Client: The target is a LysR family transcriptional regulator from Streptomyces, possibly just one domain of it.

Target sequence: MRDGRADVSVVRLPVDQEGLEVRPLFQEPRVVMVPAEHRLAGRSSVTVTDLAGEHLLQDPDAVPEWRDVAVELRGRRRPDVPVVHQVEEKRELVAAKAGVCVLPLSTATVYTRPDVVALPVEGIGPNEVALAWTASRRSPSSTASRRPRQRL

Starting nanobody, numbered sequentially along the chain: QVQLQESGGGLVQAGGSLRLSCAASEHSPSINVVGWFRQAPGKEREFVAAIVLNINLPYYADSVKGRFTISRDNAKRTQYLQMSSLKPEDTAVYYCAAGSLYSIFSPFGRPDYWGQGTQVTVSS

Co-folded model of the target and the binder:
Amino acid sequence: MRDGRADVSVVRLPVDQEGLEVRPLFQEPRVVMVPAEHRLAGRSSVTVTDLAGEHLLQDPDAVPEWRDVAVELRGRRRPDVPVVHQVEEKRELVAAKAGVCVLPLSTATVYTRPDVVALPVEGIGPNEVALAWTASRRSPSSTASRRPRQRL
Amino acid sequence: QVQLQESGGGLVQAGGSLRLSCAASEHSPSINVVGWFRQAPGKEREFVAAIVLNINLPYYADSVKGRFTISRDNAKRTQYLQMSSLKPEDTAVYYCAAGSLYSIFSPFGRPDYWGQGTQVTVSS
């Protein structure tokens, strides 16, 4: 057996689990960030359908439940809109009323600003995080508690 | 040390209402989320509701959405659970809880602080 290493990665679920061992670590709710004066801002929560007419400031495939109902994606055309990756930039664009974004609850609590509010969203999956590593043939005593990735 | 004290439990008829209160003895910078769990006889303790303090954002278990409302009075260090349209299935010991986002929301975490519990009994 040449390779005794176990490369452990932190992944967001779901993943293609073929050939992988997967151990869940945690999950948390996701929220939508909207401008404070947005028509939805006074609600205790919103549904994914309530967001169908909004512009999402992230890859639509990151929120497939919204993608499936989004008005701007009707007719199978996709806007050629740059993907915004940085949370701070997303928050600035929400404050500027350029759209809305969906973030993990933990991310939303790190930065607060009076012109942006967070709302719970019904109908979207949580942020789920897991450990994943390549499955290998091992004795019955092998465990998922192996140390972080080692080389050689 | 932070102590949590529940009040407001009791016996109520189905369809009725009850309001639980929970007061903290002191502030703690480690408390970011406050909320409620419950445990029915023979069952595991389950999440009911929580509120994220710095953004005033409430969360509810699916089984209580639309019937229960959590609120917070930061000046009194007190959270409230307004329970309406109560069902016999809501019968449980209700526990006040406080902690971090991880400790309250992750199934792998545990709240840092618990109250002693207050019994809620809903008769048919």

Consultant: The structures and effects on binding discussed here all come from a model, with nothing measured in an assay.

Client: The first mutation is Y59F, in the nanobody's CDR2. What does it do?

Consultant: Tyr59 rests against the target's Pro29, Leu105 and Pro120. With phenylalanine there, predicted binding is much stronger. The ring keeps those partners and also reaches the target's Val31. All are nonpolar, so removing the hydroxyl probably lets it settle in without burying a polar group. This mutant becomes the parent, the design that further mutations build on.

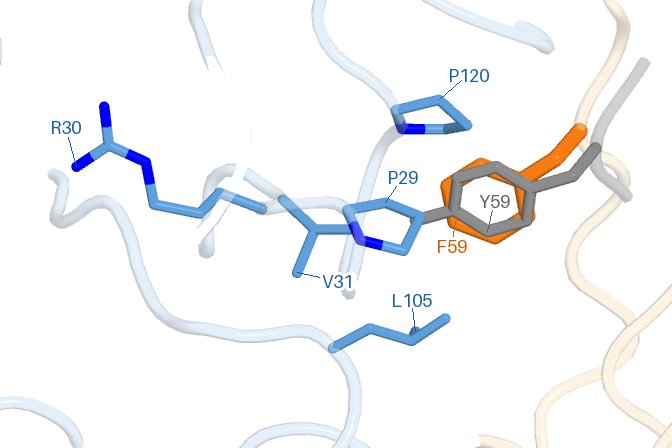
Y59F beside the target's Pro29, Val31, Leu105 and Pro120, with the old side chain gray, the new one orange and target residues blue. Throughout, dashed lines are the polar contacts of just the one model drawn; the text counts only contacts that most of the models share.

Client: What about N54T, in the same loop?

Consultant: Asn54 forms a hydrogen bond with the backbone of the target's Thr109, in a helix. The mutation weakens predicted binding. Thr54 only grazes that residue and the bond is gone, perhaps because its hydroxyl cannot reach as far as the asparagine amide. Asn54 stays.

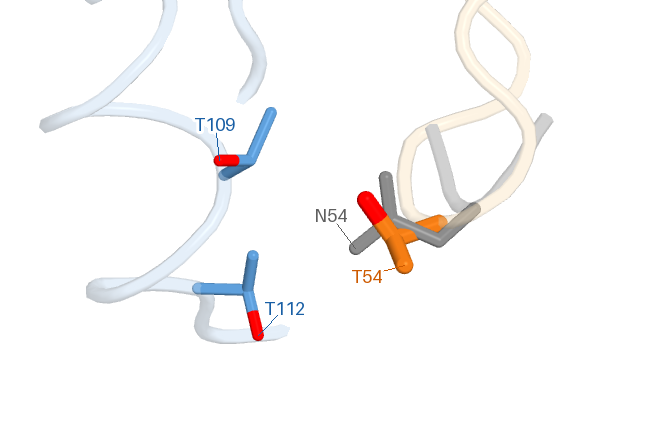
N54T near the target's Thr109 and Thr112.

Client: And P107K, in CDR3?

Consultant: Pro107 lies against Gln27, on a target strand. Predicted binding is weaker with lysine, so proline is kept. Lys107 still touches Gln27, so the contacts do not explain the loss. Proline restricts the backbone and may help hold the loop in shape.

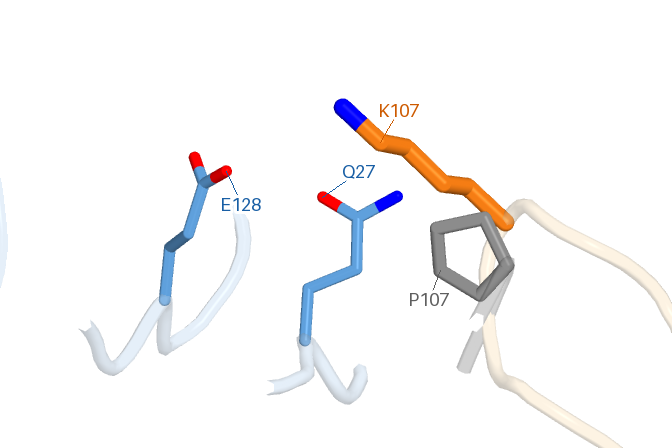
P107K with the target's Gln27 and Glu128.

Client: How does L57V fare in CDR2?

Consultant: Leu57 meets the target's Ala118 and Pro120. Predicted binding is essentially unchanged. Valine reaches the same residues, which suggests that a smaller hydrocarbon side chain can cover this patch. With nothing gained, the parent retains leucine.

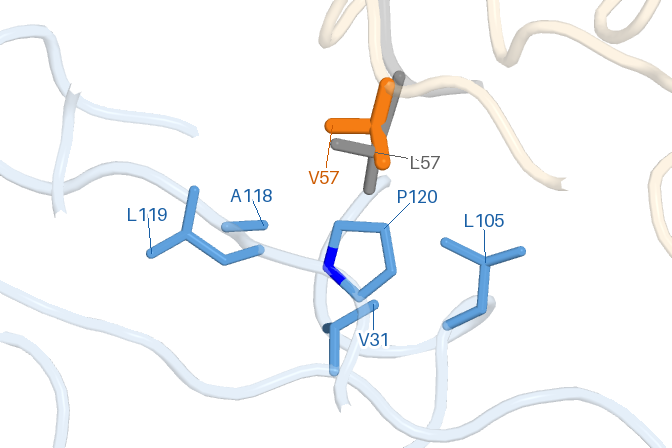
L57V next to the target's Ala118, Leu119 and Pro120.

Client: What happens with F105D in CDR3?

Consultant: The nanobody's Phe105 sits against the target's Pro29 and Leu105, which the nanobody's Phe59 also touches. Predicted binding becomes much weaker, and the model cannot place the mutant reliably, so there are no new contacts to describe. Replacing a large ring with a small charged group probably strips cover from a hydrophobic patch. The mutation is dropped.

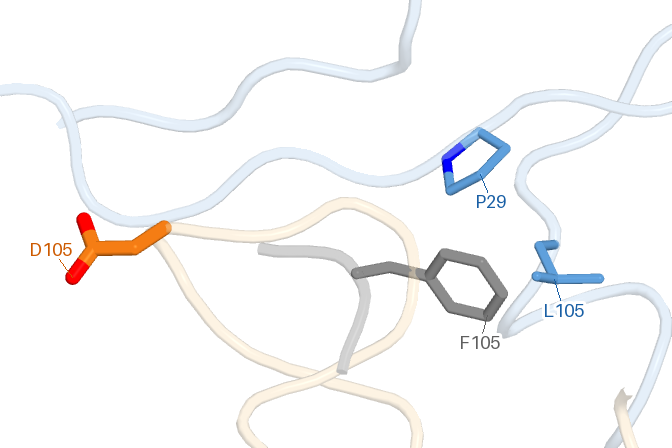
F105D laid onto the parent's pose, by the target's Pro29 and Leu105.

Client: Suppose we return to the nanobody's position 107 with P107D.

Consultant: The parent's proline there contacts the target's Gln27. Aspartate gives far weaker predicted binding, with no trustworthy arrangement of the complex. Since side chains of either charge do worse, losing proline's rigidity is a plausible shared cause, although it leaves the extra cost of aspartate unexplained. Pro107 remains.

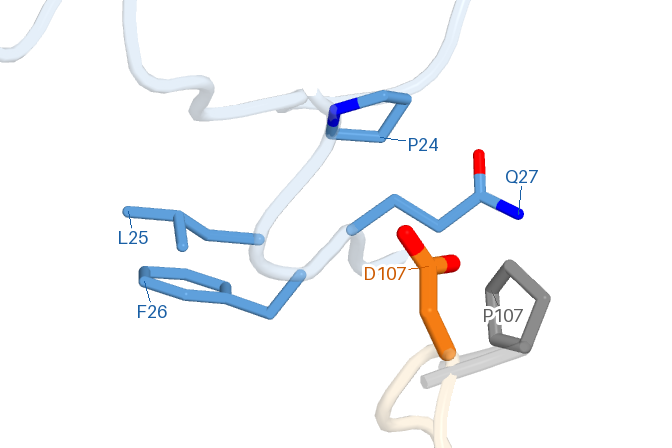
P107D alongside the target's Pro24, Leu25, Phe26 and Gln27.

Client: What does S106T do, next door?

Consultant: The nanobody's Ser106 touches the target's Phe26. Here predicted binding is stronger. Thr106 keeps that contact and adds a hydrogen bond to the backbone of the target's Gln27. Elsewhere in CDR3, Leu101 and Tyr102 pick up the target's Glu28, while Phe108 loses the target's Phe26. Threonine's added methyl may hold the hydroxyl in a better orientation for bonding. The parent now carries Y59F and S106T.

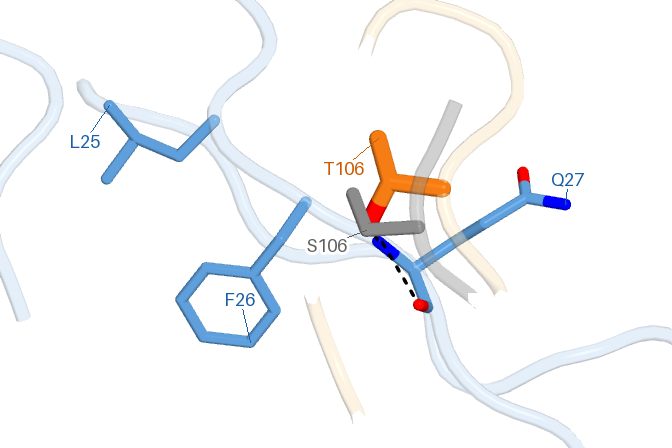
S106T with the target's Leu25, Phe26 and Gln27.

Client: How about F59W in CDR2?

Consultant: Phe59 nestles among the target's Pro29, Val31, Leu105 and Pro120. Tryptophan makes predicted binding much weaker and leaves the docking uncertain. Its double ring is probably too bulky for the space. Given that tyrosine also trails phenylalanine, the site seems to suit a compact, wholly nonpolar ring, and Phe59 stays.

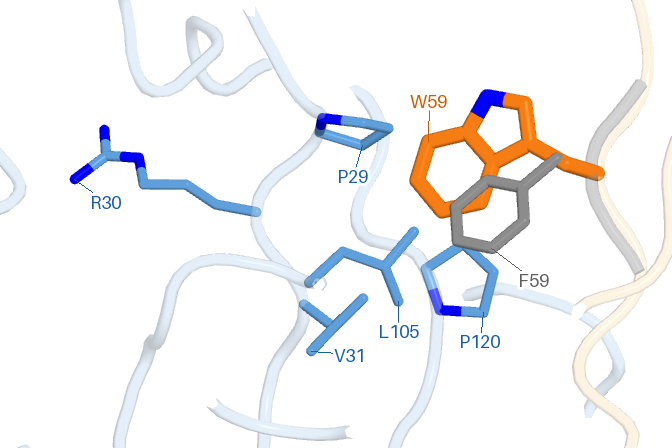
F59W amid the target's Pro29, Val31, Leu105 and Pro120.

Client: What is the effect of L57D?

Consultant: The nanobody's Leu57 covers the target's Ala118 and Pro120. Predicted binding is far weaker with aspartate, and no dependable pose emerges. A carboxylate would have to shed water against side chains that offer it neither charge nor hydrogen bonds, which probably accounts for the loss. It is not carried forward.

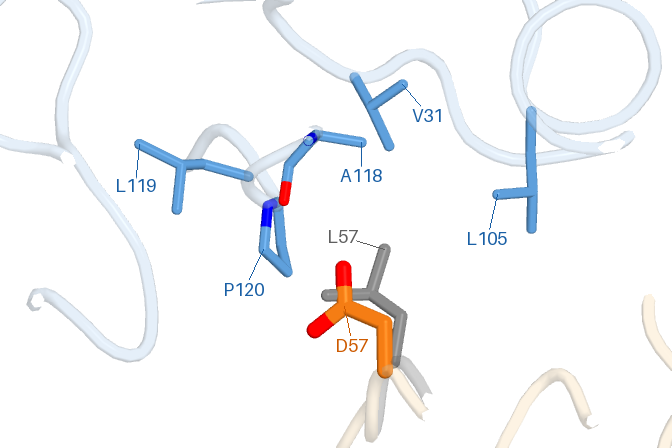
L57D superimposed on the parent's pose, near the target's Ala118, Leu119 and Pro120.

Client: And the uncharged counterpart, L57N?

Consultant: This replaces the same leucine over the target's Ala118 and Pro120. Again predicted binding is much weaker, and the model is unsure where the nanobody sits. Asparagine is close to leucine in size, while the smaller valine is tolerated, so polarity looks like the problem even without a charge. The parent keeps Leu57.

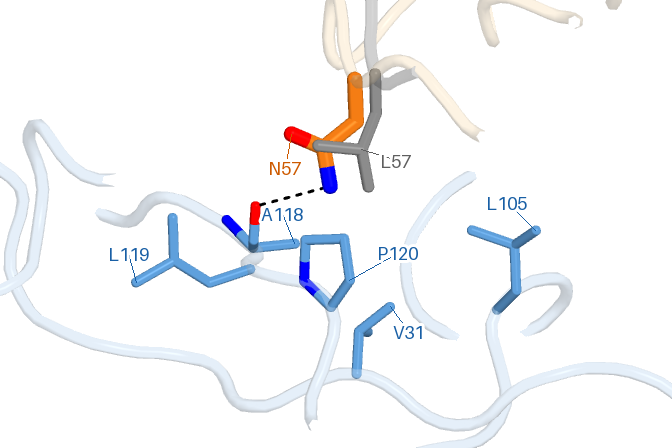
L57N by the target's Ala118, Leu119 and Pro120.

Client: What comes of I55T, also in CDR2?

Consultant: Ile55 leans on the target's Thr109. The mutation greatly weakens predicted binding and is left out. Thr55 still touches that residue, so a change of partners is not the explanation. Threonine keeps isoleucine's branching but is shorter and more polar, and may bury less nonpolar surface against the helix.

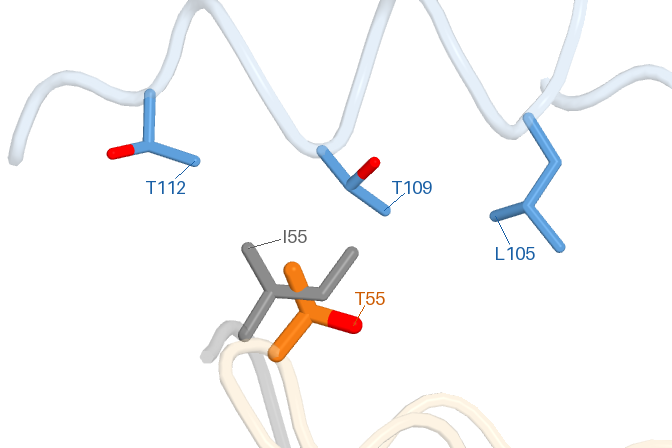
I55T with the target's Leu105, Thr109 and Thr112.

Client: Back in CDR3, what about T106V?

Consultant: Thr106 contacts the target's Phe26 and hydrogen bonds to the backbone of its Gln27. With valine, predicted binding is far weaker and the complex has no well-defined pose. Valine has nearly the same shape, with a methyl in place of the hydroxyl, so the comparison points to the hydroxyl as important. Threonine stays.

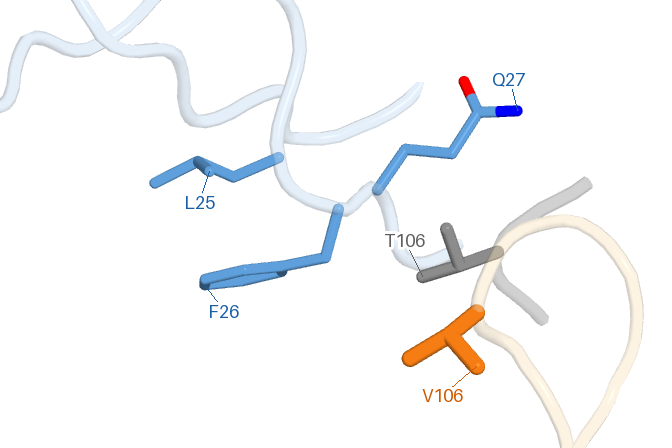
T106V beside the target's Leu25, Phe26 and Gln27.

Client: How does T106D compare?

Consultant: It replaces that same threonine, which engages the target's Phe26 and the Gln27 backbone. Much weaker binding is predicted, so the parent stands. Asp106 still touches Phe26 but lacks the hydrogen bond. Polarity alone is apparently not enough: a carboxylate cannot donate a hydrogen bond as a hydroxyl can, and its charge may sit poorly beside the aromatic ring.

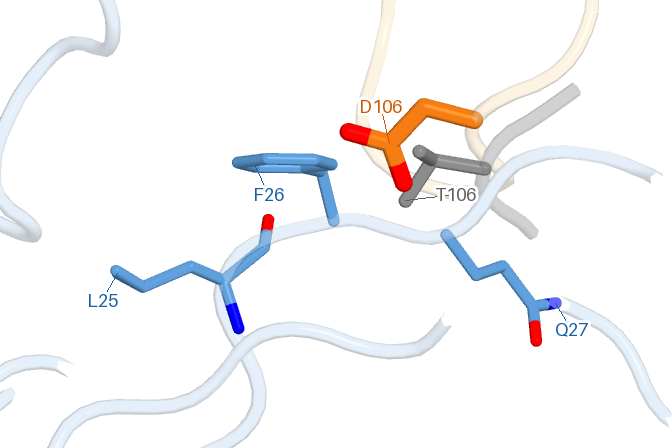
F26-facing position 106 in the T106D mutant, with the target's Leu25, Phe26 and Gln27.

Client: And F108L, further along the loop?

Consultant: Phe108 lies over the target's Pro24 and Leu25. Predicted binding stays about the same. Leu108 makes no consistent contact with the target, and the nanobody's Leu101 loses its contact with the target's Glu28. These contacts therefore seem to contribute little, a reminder that touching the target does not make a residue essential. The parent keeps Phe108.

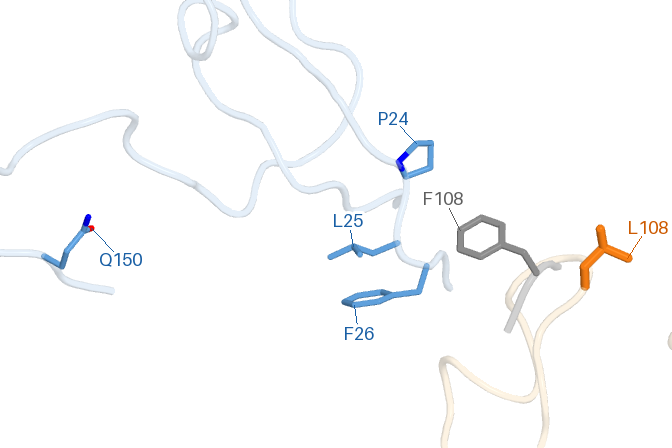
F108L near the target's Pro24, Leu25 and Phe26.

Client: What does the same substitution do as F105L?

Consultant: The nanobody's Phe105 covers the target's Pro29 and Leu105. This time predicted binding is much weaker, and the nanobody's placement becomes unreliable. Both leucine and aspartate do badly here, so being hydrophobic seems insufficient, and the size or flat face of the ring probably matters. Phe105 is retained.

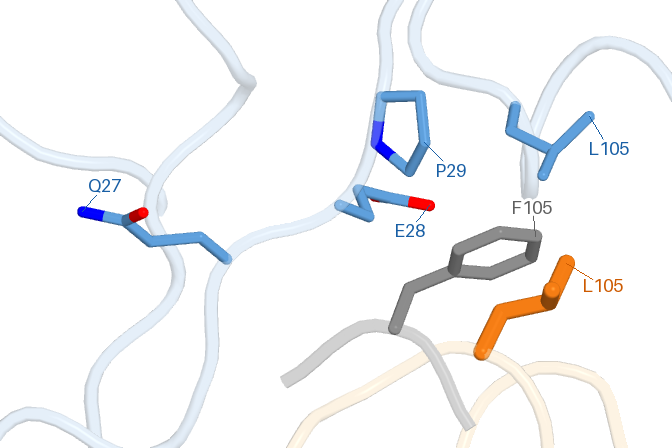
F105L with the target's Gln27, Glu28, Pro29 and Leu105.

Client: What about T106A?

Consultant: The nanobody's Thr106 supplies the contact with the target's Phe26 and the bond to its Gln27 backbone. Alanine leaves predicted binding far weaker. Ala106 has no lasting contact with the target, and the nanobody's Phe59 loses touch with the target's Val31, hinting at a wider shift. Alanine, valine and aspartate all lack a hydroxyl, which supports a role for that group. Thr106 stays.

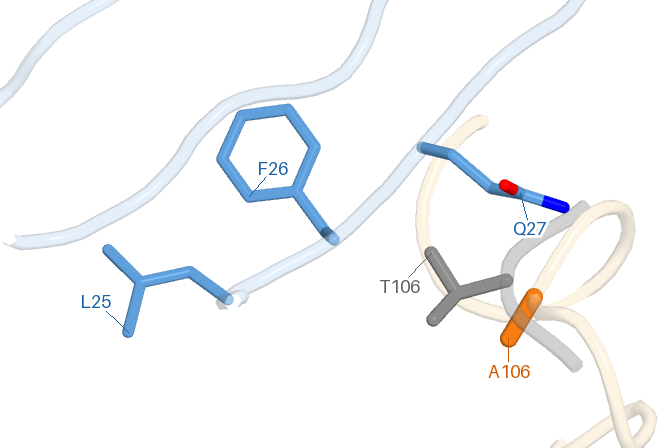
T106A by the target's Leu25, Phe26 and Gln27.

Client: How does G109L in CDR3 turn out?

Consultant: The nanobody's Gly109 has no regular contact with the target. With leucine, predicted binding is stronger. The new side chain just brushes the target's Leu25 and Phe26, and the nanobody's Thr106 now rests against Gln27 as well as bonding to it. So light a touch may not explain the whole gain, and replacing a flexible glycine could also steady the loop. This mutant becomes the parent.

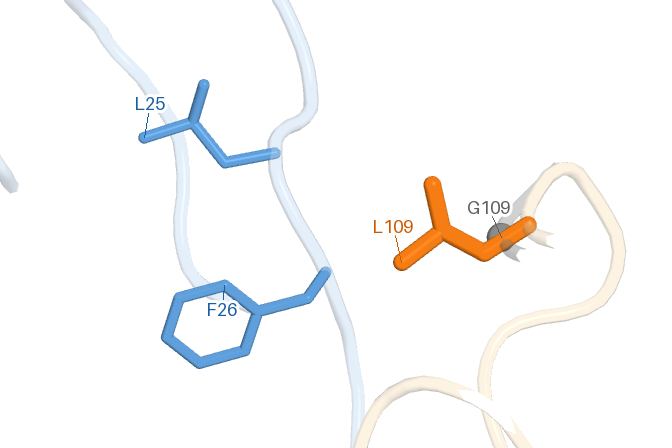
G109L next to the target's Leu25 and Phe26.

Client: Which design is best overall?

Consultant: The one combining Y59F, S106T and G109L. Its predicted binding is much stronger than that of the starting nanobody, and its interface is modelled with confidence.

Final sequence: QVQLQESGGGLVQAGGSLRLSCAASEHSPSINVVGWFRQAPGKEREFVAAIVLNINLPFYADSVKGRFTISRDNAKRTQYLQMSSLKPEDTAVYYCAAGSLYSIFTPFLRPDYWGQGTQVTVSS

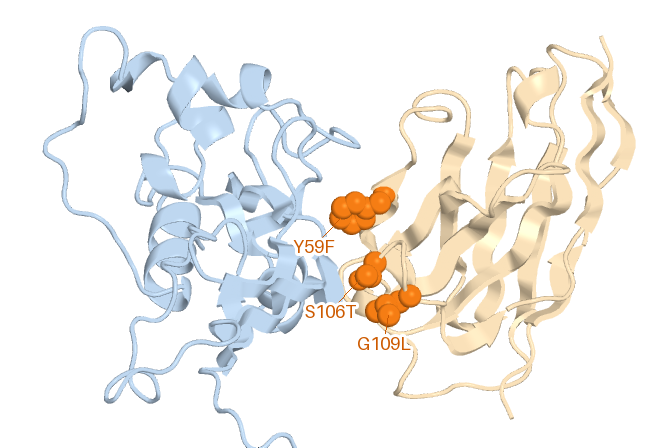
The whole final complex, with the target pale blue, the nanobody pale orange and the side chains that differ from the start shown as orange spheres.

Client: So what does this target want from a binder?

Consultant: The predictions favor nonpolar cover for the target's Pro29, Val31, Leu105 and Pro120, supplied by phenylalanines at nanobody positions 59 and 105. They also favor leucine or valine at nanobody position 57, over the target's Ala118 and Pro120, and isoleucine at 55, against the target's Thr109.

Around that patch, they favor hydrogen bonds to the target's backbone, from the nanobody's Asn54 to Thr109 and from its Thr106 to Gln27. In CDR3, proline is preferred at 107 and leucine over glycine at 109, while 108 accepts leucine or phenylalanine. The nanobody's Val52, Leu101 and Tyr102 also touch the target, and its Lys65 forms a salt bridge with the target's Glu122, but no mutant tests their importance.

In the nanobody, the predictions argue against polar side chains at 55 and 57, tyrosine or tryptophan at 59, and charges at 105 through 107. They also disfavor giving up the amide at 54, the ring at 105 or the hydroxyl at 106.